User: The target is a fimbrial protein from unclassified Cetobacterium.

Target sequence: MRYKKLFLLIFLIFSTSIFSNENLEFKVKLNLLSPLLLRVDKTMDFGVLKKGMSVEKEALIVATGNEGQGYKITINEGKEAQLVSENNSDSIIPVKLSFKEARGIFTDKPEEFKLKGLAEYANNAKLSSGKYTGDITVRICYN

Starting binder: SIEEQVEAIVARVEAELAARGLKKIKRGPYKVEIEPDDDGGVVTIELTYEPIEIELTIRLTAS

This is the structural model for those sequences.
């Protein structure tokens, strides 16, 4: 069934529902009011940790938004995150974070932040062997 | 129907925004405009969103 020039919305909807072979082009206009974008490194990998080791790794946080608009970046875990053993949920390696909050005003360029994490395997710790995982949740909003 | 196709497209757009970390958005009005033609037509869907909050996760690993 073909589309006609004097088509009404209700008539078009009814017609296209019955016959799916029409040559319709769909265009999407996406308006983001006060566009806000966040990008983070996917992982912070401390590698193999042994008693007495301290390993520092970085993750890049990149934010963009409307020039001149204030923003706040927050780390949900505050200044301390955790690596938890997959074999033993009571076996935890602490990770100290370099900041829990950052504020600024967007420019015409991406805003970049380096989040440092320090994993410390204390000499007196009794930790399970195996794989450890954890998460850091990075949040951004306008202020 | 056009309505069903519009709804599917909107759902896909919103799913992609959520996958990109838009945890909270405010939906504005949306508009659907239809420009008929002899052989088909153009359906324009105008979507308006206001990002409120974005959350992303950094995975920590060690062995």

All structures and effects on binding here are computed, not measured.

Suppose someone swaps in V42A/I45Y/T57N. Is that an upgrade for binding?

Expert: No, a predicted downgrade. Binder Tyr45 reaches target Phe26 while binder Ile9 loses it, perhaps crowded out. Binder position 57 trades packing against target Asp135 for a hydrogen bond to Thr137. The starting binder remains the template for further changes.

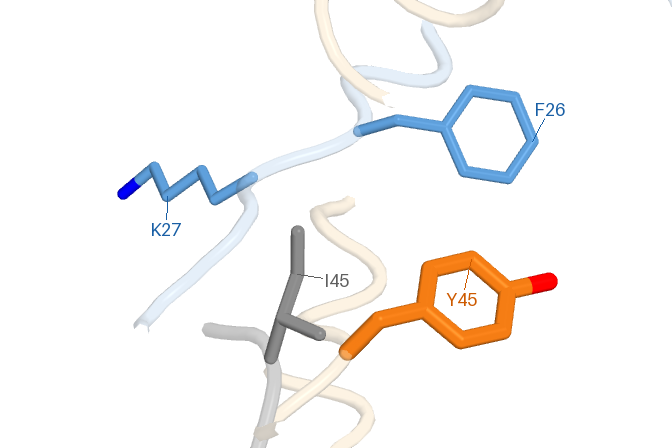
I45Y by target Phe26 and Lys27, old binder overlaid on the new pose, with the old side chain gray, the new orange and target residues blue. The close-ups each come from a single predicted structure, whose polar contacts are dashed; the discussion ignores those that don't recur across predictions.

User: True or false: L22Y/I25W strengthens binding.

Expert: True, predicted binding improves. Neither loop position held the target steadily before. Binder Tyr22 now lies against target Leu36 and hydrogen-bonds to its backbone, which a leucine side chain cannot do; Trp25 finds no lasting contact. This candidate becomes the template.

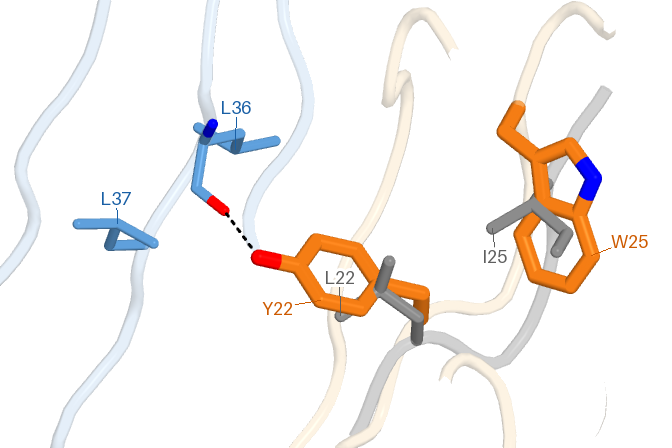
L22Y/I25W with target Leu36 and Leu37.

User: What is the net effect of V43A/E55K/T61V?

Expert: A large predicted loss, with no reliable placement of the binder. In the template, which stays, Val43 touches target Phe26, Glu55 pairs with target Arg139, and Thr61 hydrogen-bonds to target Asp45. Lysine may repel that arginine, and valine lacks threonine's hydroxyl.

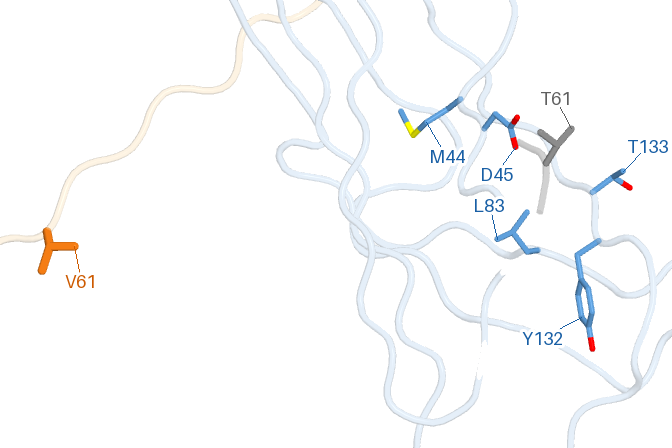
T61V overlaid on the earlier pose, near target Met44 and Asp45.

User: What's L47I/I54V/L60K likely to do?

Expert: Likely diminish binding, so the template stands. Binder positions 47 and 54 keep their contacts. Binder Lys60 adds hydrogen bonds to the target's backbone, but putting a charge among target Met44, Leu83 and Ile136 may cost more than they return.

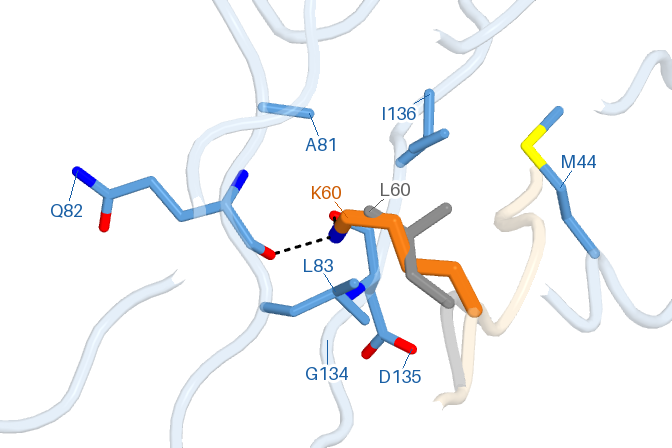
L60K among target Met44, Gln82, Leu83 and Ile136.

User: Is it true that E46I/L47G/A62E leaves binding unaffected?

Expert: No, predicted binding drops sharply, and the candidate is discarded. With no trustworthy pose, explanations are tentative: glycine may loosen the binder strand paired with target Lys29 and Asn31, and glutamate brings charge where alanine touched target Leu49 and Leu83.

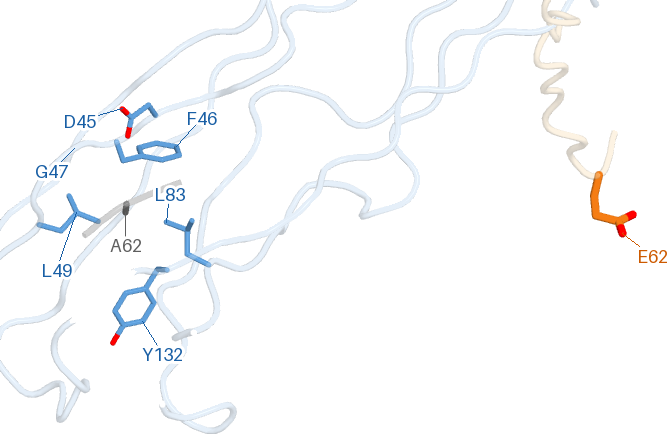
A62E overlaid on the earlier pose, near target Leu49 and Leu83.

User: With Y49G/E53I, is binding tightened or loosened?

Expert: Greatly loosened, by the prediction. Binder position 49 keeps its backbone bonds but loses the ring that covered target Leu30, while position 53 gives up a salt bridge to target Arg139. Neither change is kept.

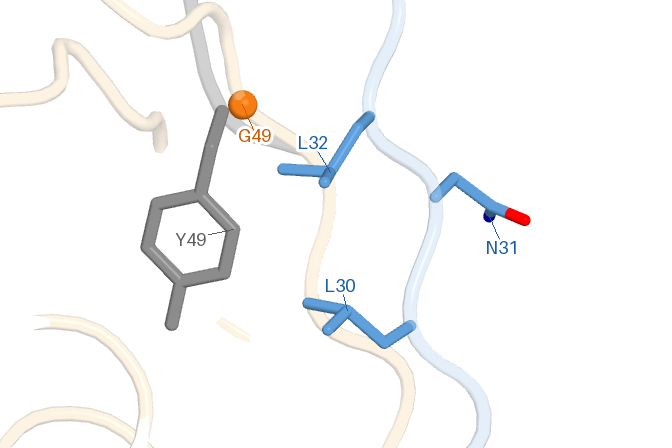
Y49G beside target Leu30, Asn31 and Leu32.

User: Would swapping in T44V/P51A/R59K be an upgrade?

Expert: No, a steep predicted downgrade, so the template holds. Binder Pro51 rested on target Ser34, Pro35 and Leu36, a stretch that alanine only grazes, possibly from a floppier loop. Binder Lys59 gains a salt bridge to target Asp135, and binder position 44 stays marginal.

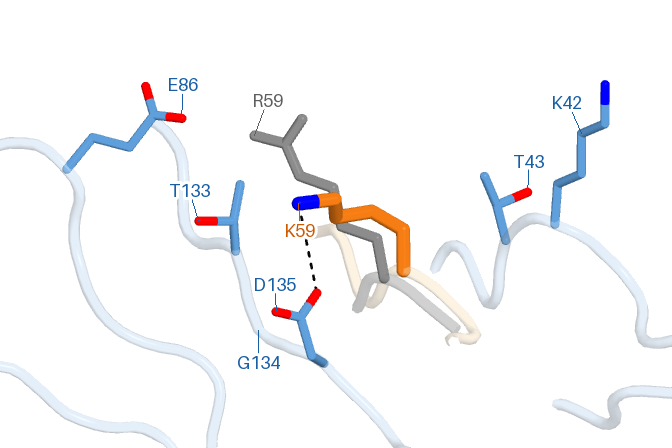
R59K near target Lys42, Thr133 and Asp135.

User: True or false: I9F/E50I/T57I strengthens binding.

Expert: False; predicted binding weakens, and the template stays. The new side chains meet target Phe26, Leu33 and Asp135, respectively, all neighbors already. Binder Ile52 loses its backbone bond to target Tyr142, but the contacts give no clear cause.

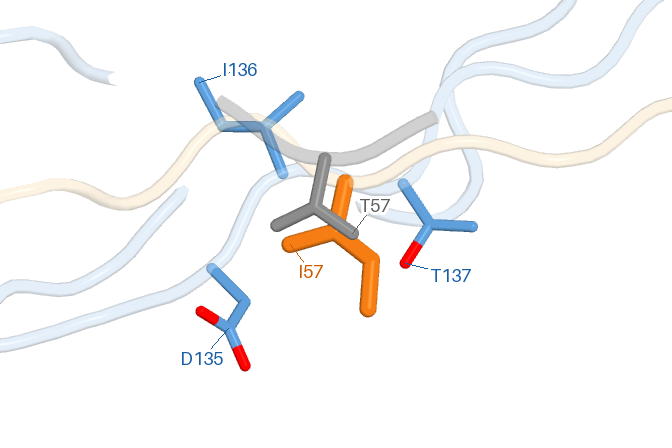
T57I beside target Asp135 and Thr137.

User: What is the net effect of Y22W/V42A/L60I?

Expert: Essentially none is predicted, so nothing carries forward. Binder Trp22 trades the hydrogen bond to target Leu36 for packing against Leu32, and binder Ala42 only brushes target Lys27. Binder Ile60, as greasy as leucine, keeps the same partners.

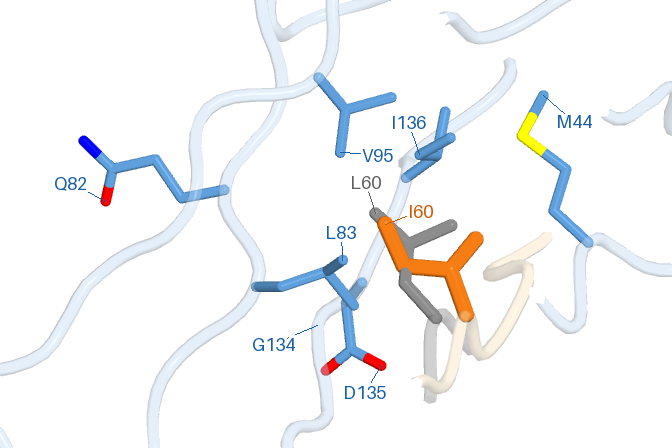
L60I among target Met44, Leu83 and Ile136.

User: What's E4A/G28R/P36R likely to do?

Expert: Likely enhance binding. None of these binder positions had a steady contact. Now Arg36 forms a salt bridge with target Glu22, Arg28 grazes target Leu33, and Ala4 stays uninvolved. The charge pair may help, though no candidate isolates it. All three changes join the template.

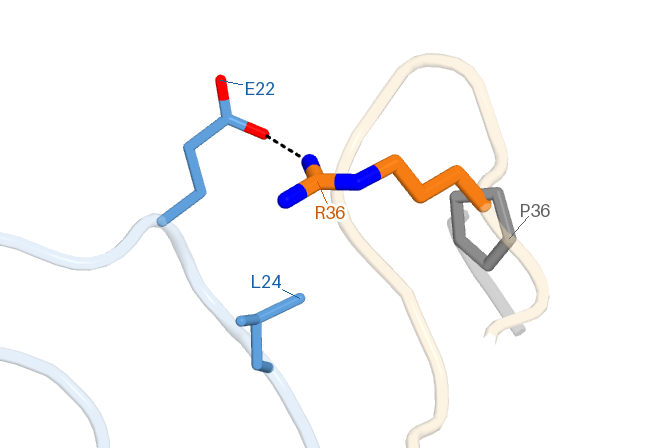
P36R with target Glu22 and Leu24.

User: Is it true that I45M/Y49E/I52L leaves binding unaffected?

Expert: No, predicted binding falls steeply, leaving no dependable pose, and the template stands. All three binder positions made backbone bonds to the target. Replacing Tyr49's ring with a charge beside target Leu30 is a plausible cause.

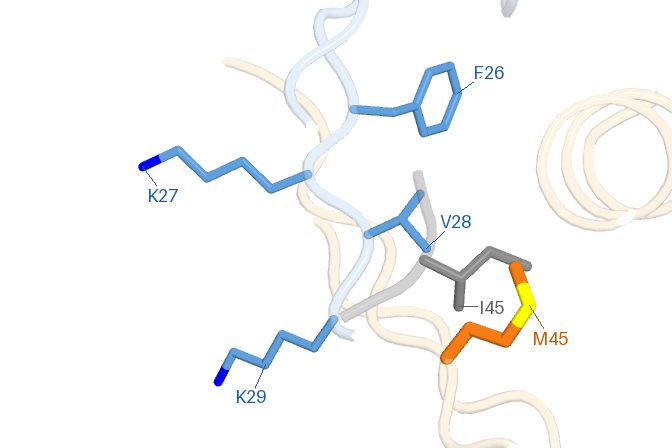
I45M near target Phe26 and Val28.

User: With R36K/E53I/A62Q, is binding tightened or loosened?

Expert: Much loosened in the model, so the candidate is dropped. The salt bridges to target Glu22 and from binder position 53 to target Arg139 vanish. Binder Gln62 may be too bulky, since neighboring Ser63 loses its backbone bond to target Leu49.

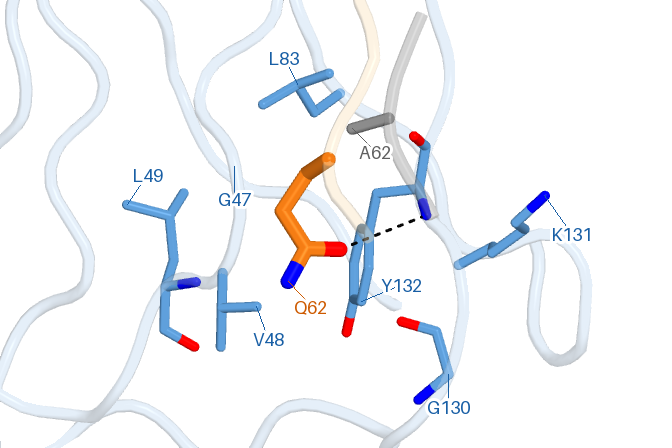
A62Q among target Leu49, Leu83 and Tyr132.

User: Suppose someone swaps in R12Q/V43S/Y49W. An upgrade?

Expert: No, a predicted downgrade, and the template stays. Binder Trp49 still covers target Leu30, and binder Gln12 reaches target Val28. But the binder's small, polar Ser43 loses target Phe26 and a backbone bond to Glu25, suggesting that this end of the interface frays.

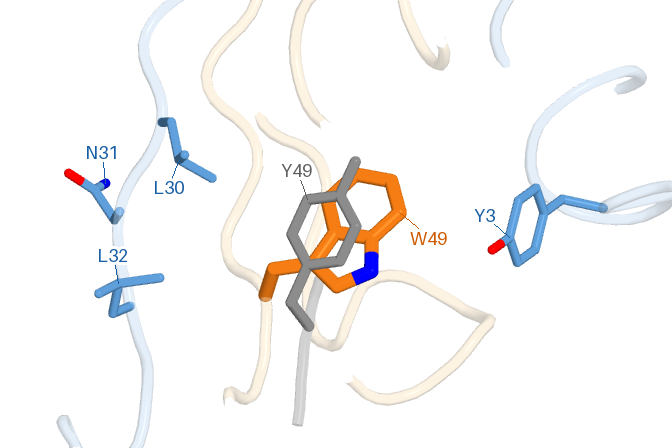
Y49W beside target Leu30 and Leu32.

User: True or false: V13L/T61Y strengthens binding.

Expert: False; it is predicted to weaken, so neither is kept. Binder Leu13 meets target Leu30 more fully, and binder Tyr61 spreads over target Thr43, Asp45 and Thr133. Threonine's lost hydrogen bond to that aspartate may matter more than the added packing.

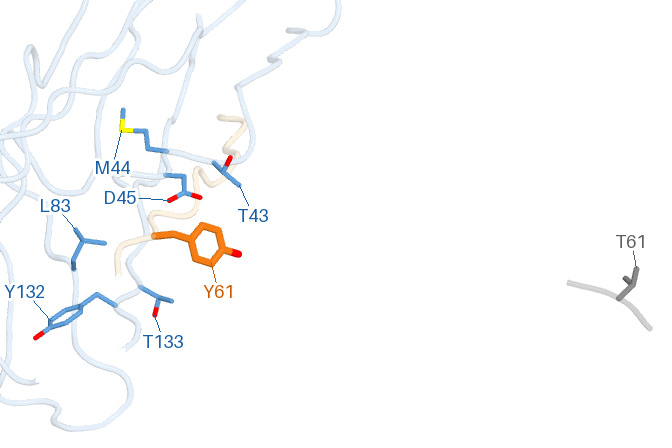
T61Y near target Thr43, Asp45 and Thr133, old binder overlaid on the new pose.

User: What is the net effect of I9L/I54V/L60A?

Expert: No net effect is predicted, and the template holds. Binder Leu9 adds target Val28, and binder Val54 keeps isoleucine's contacts. Binder Ala60 retains only its backbone bond to target Gly134, so leucine's packing is either dispensable or compensated.

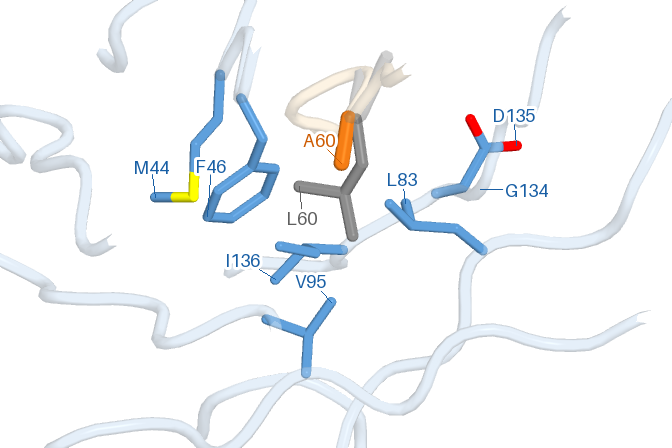
L60A among target Met44, Leu83 and Gly134.

User: What's R36W/I52L/L56A likely to do?

Expert: Likely nothing, leaving the template as it is. Binder Trp36 replaces the salt bridge with packing against target Phe19 and Leu24, perhaps an even trade. Binder Leu52 and Ala56 keep their backbone bonds, though alanine falls short of target Val40.

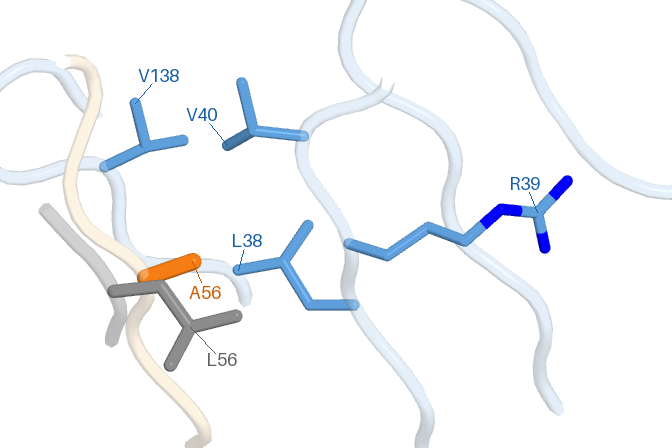
L56A beside target Leu38 and Val40.

User: Is it true that R28Y/G41A/V43L leaves binding unaffected?

Expert: Yes, essentially, by the prediction. Binder Ala41 and Leu43 preserve the strand pairing, with leucine touching target Leu24 as well as Phe26. Binder Tyr28 leans on target Leu33. The template is unchanged.

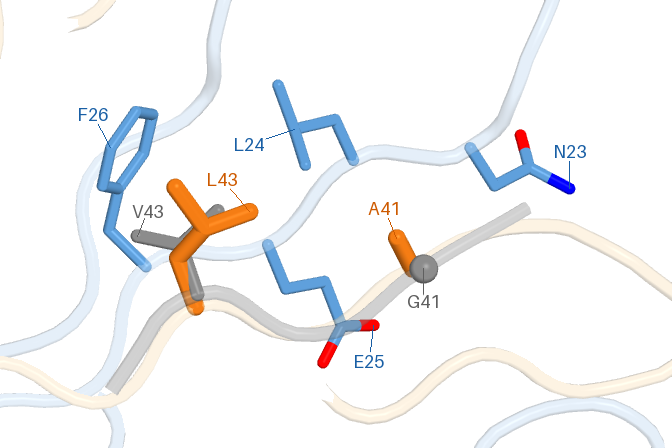
G41A/V43L along target Asn23 to Phe26.

User: With I52P/E53P/I54T, is binding tightened or loosened?

Expert: Tightened, the prediction says, despite losing a backbone bond to target Tyr142 and a salt bridge to Arg139. Binder Thr54 exchanges greasy packing for a hydrogen bond to target Leu36's backbone, and binder Leu17 settles onto target Leu30 and Leu32. The prolines may stiffen the loop helpfully. This candidate becomes the template.

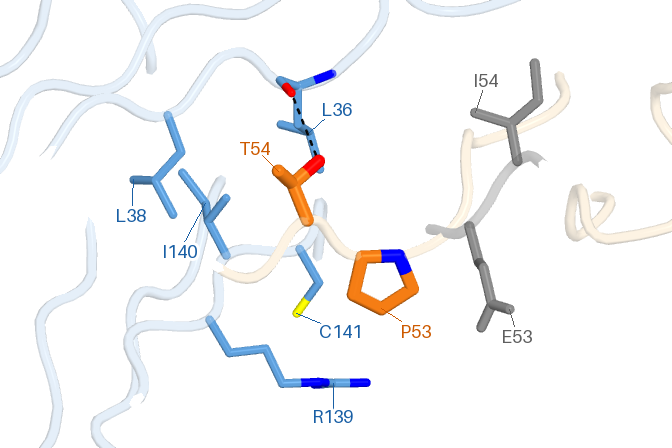
E53P/I54T near target Leu36, Arg139 and Cys141, old binder overlaid on the new pose.

User: Would swapping in L17R/L47V/L60Y be an upgrade?

Expert: No, a large predicted downgrade, so the template stays. Binder Arg17 loses target Leu30 and Leu32, which probably suit a charge poorly. Binder position 47 shifts from target Val28 to Leu30. Binder Tyr60 gains a hydrogen bond to target Gln82's backbone but may crowd its site.

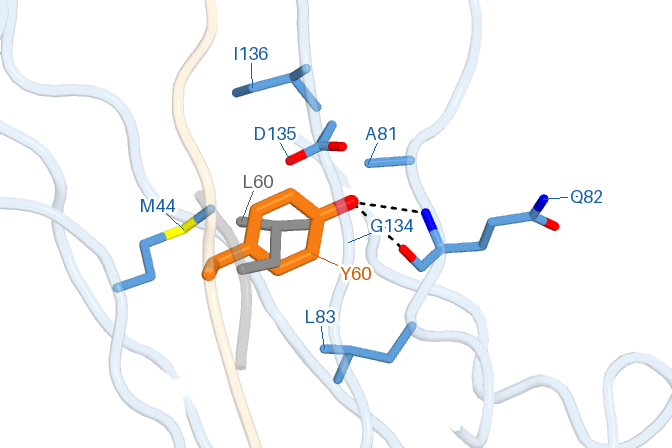
L60Y among target Met44, Gln82 and Leu83.

User: Which design is best overall, and what does this target want?

Expert: The best carries L22Y/I25W, E4A/G28R/P36R and I52P/E53P/I54T: SIEAQVEAIVARVEAELAARGYKKWKRRPYKVEIERDDDGGVVTIELTYEPPPTELTIRLTAS

It is predicted to bind far better than the start, with a confidently modelled interface.

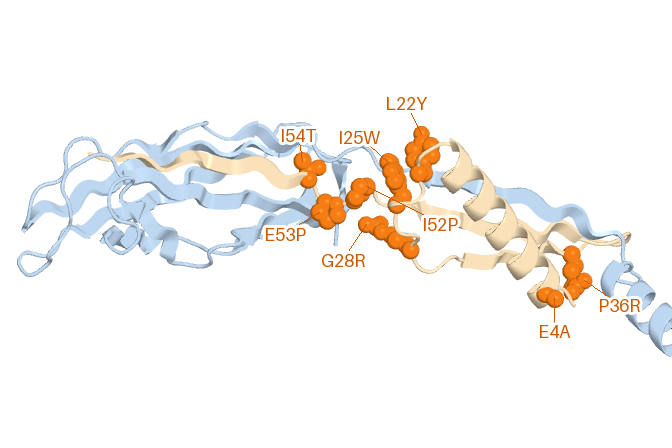
The final complex, target pale blue and binder pale orange, with side chains that differ from the start as orange spheres.

The predictions favor two binder strands held by backbone bonds: positions 41 to 49 along target Asn23 to Leu33, and 54 to 63 between target Lys42 to Leu49 and Tyr132 to Ile140.

Because changes came in groups, side-chain preferences are inferences. On the binder, the predictions favor hydrophobic residues at 17 and 43, leucine at 47, tyrosine at 49, proline at 51, a hydrogen-bonding threonine at 61 and a small residue at 62. Position 60 accepts leucine, isoleucine or alanine. Gains accompany aromatics at 22 and 25, arginines at 28 and 36, and prolines at 52 and 53 leading into Thr54.

They disfavor glycine at 47 or 49, charge at 17, 49, 60 or 62, bulky rings at 60 or 61, and lysine at 55 facing target Arg139.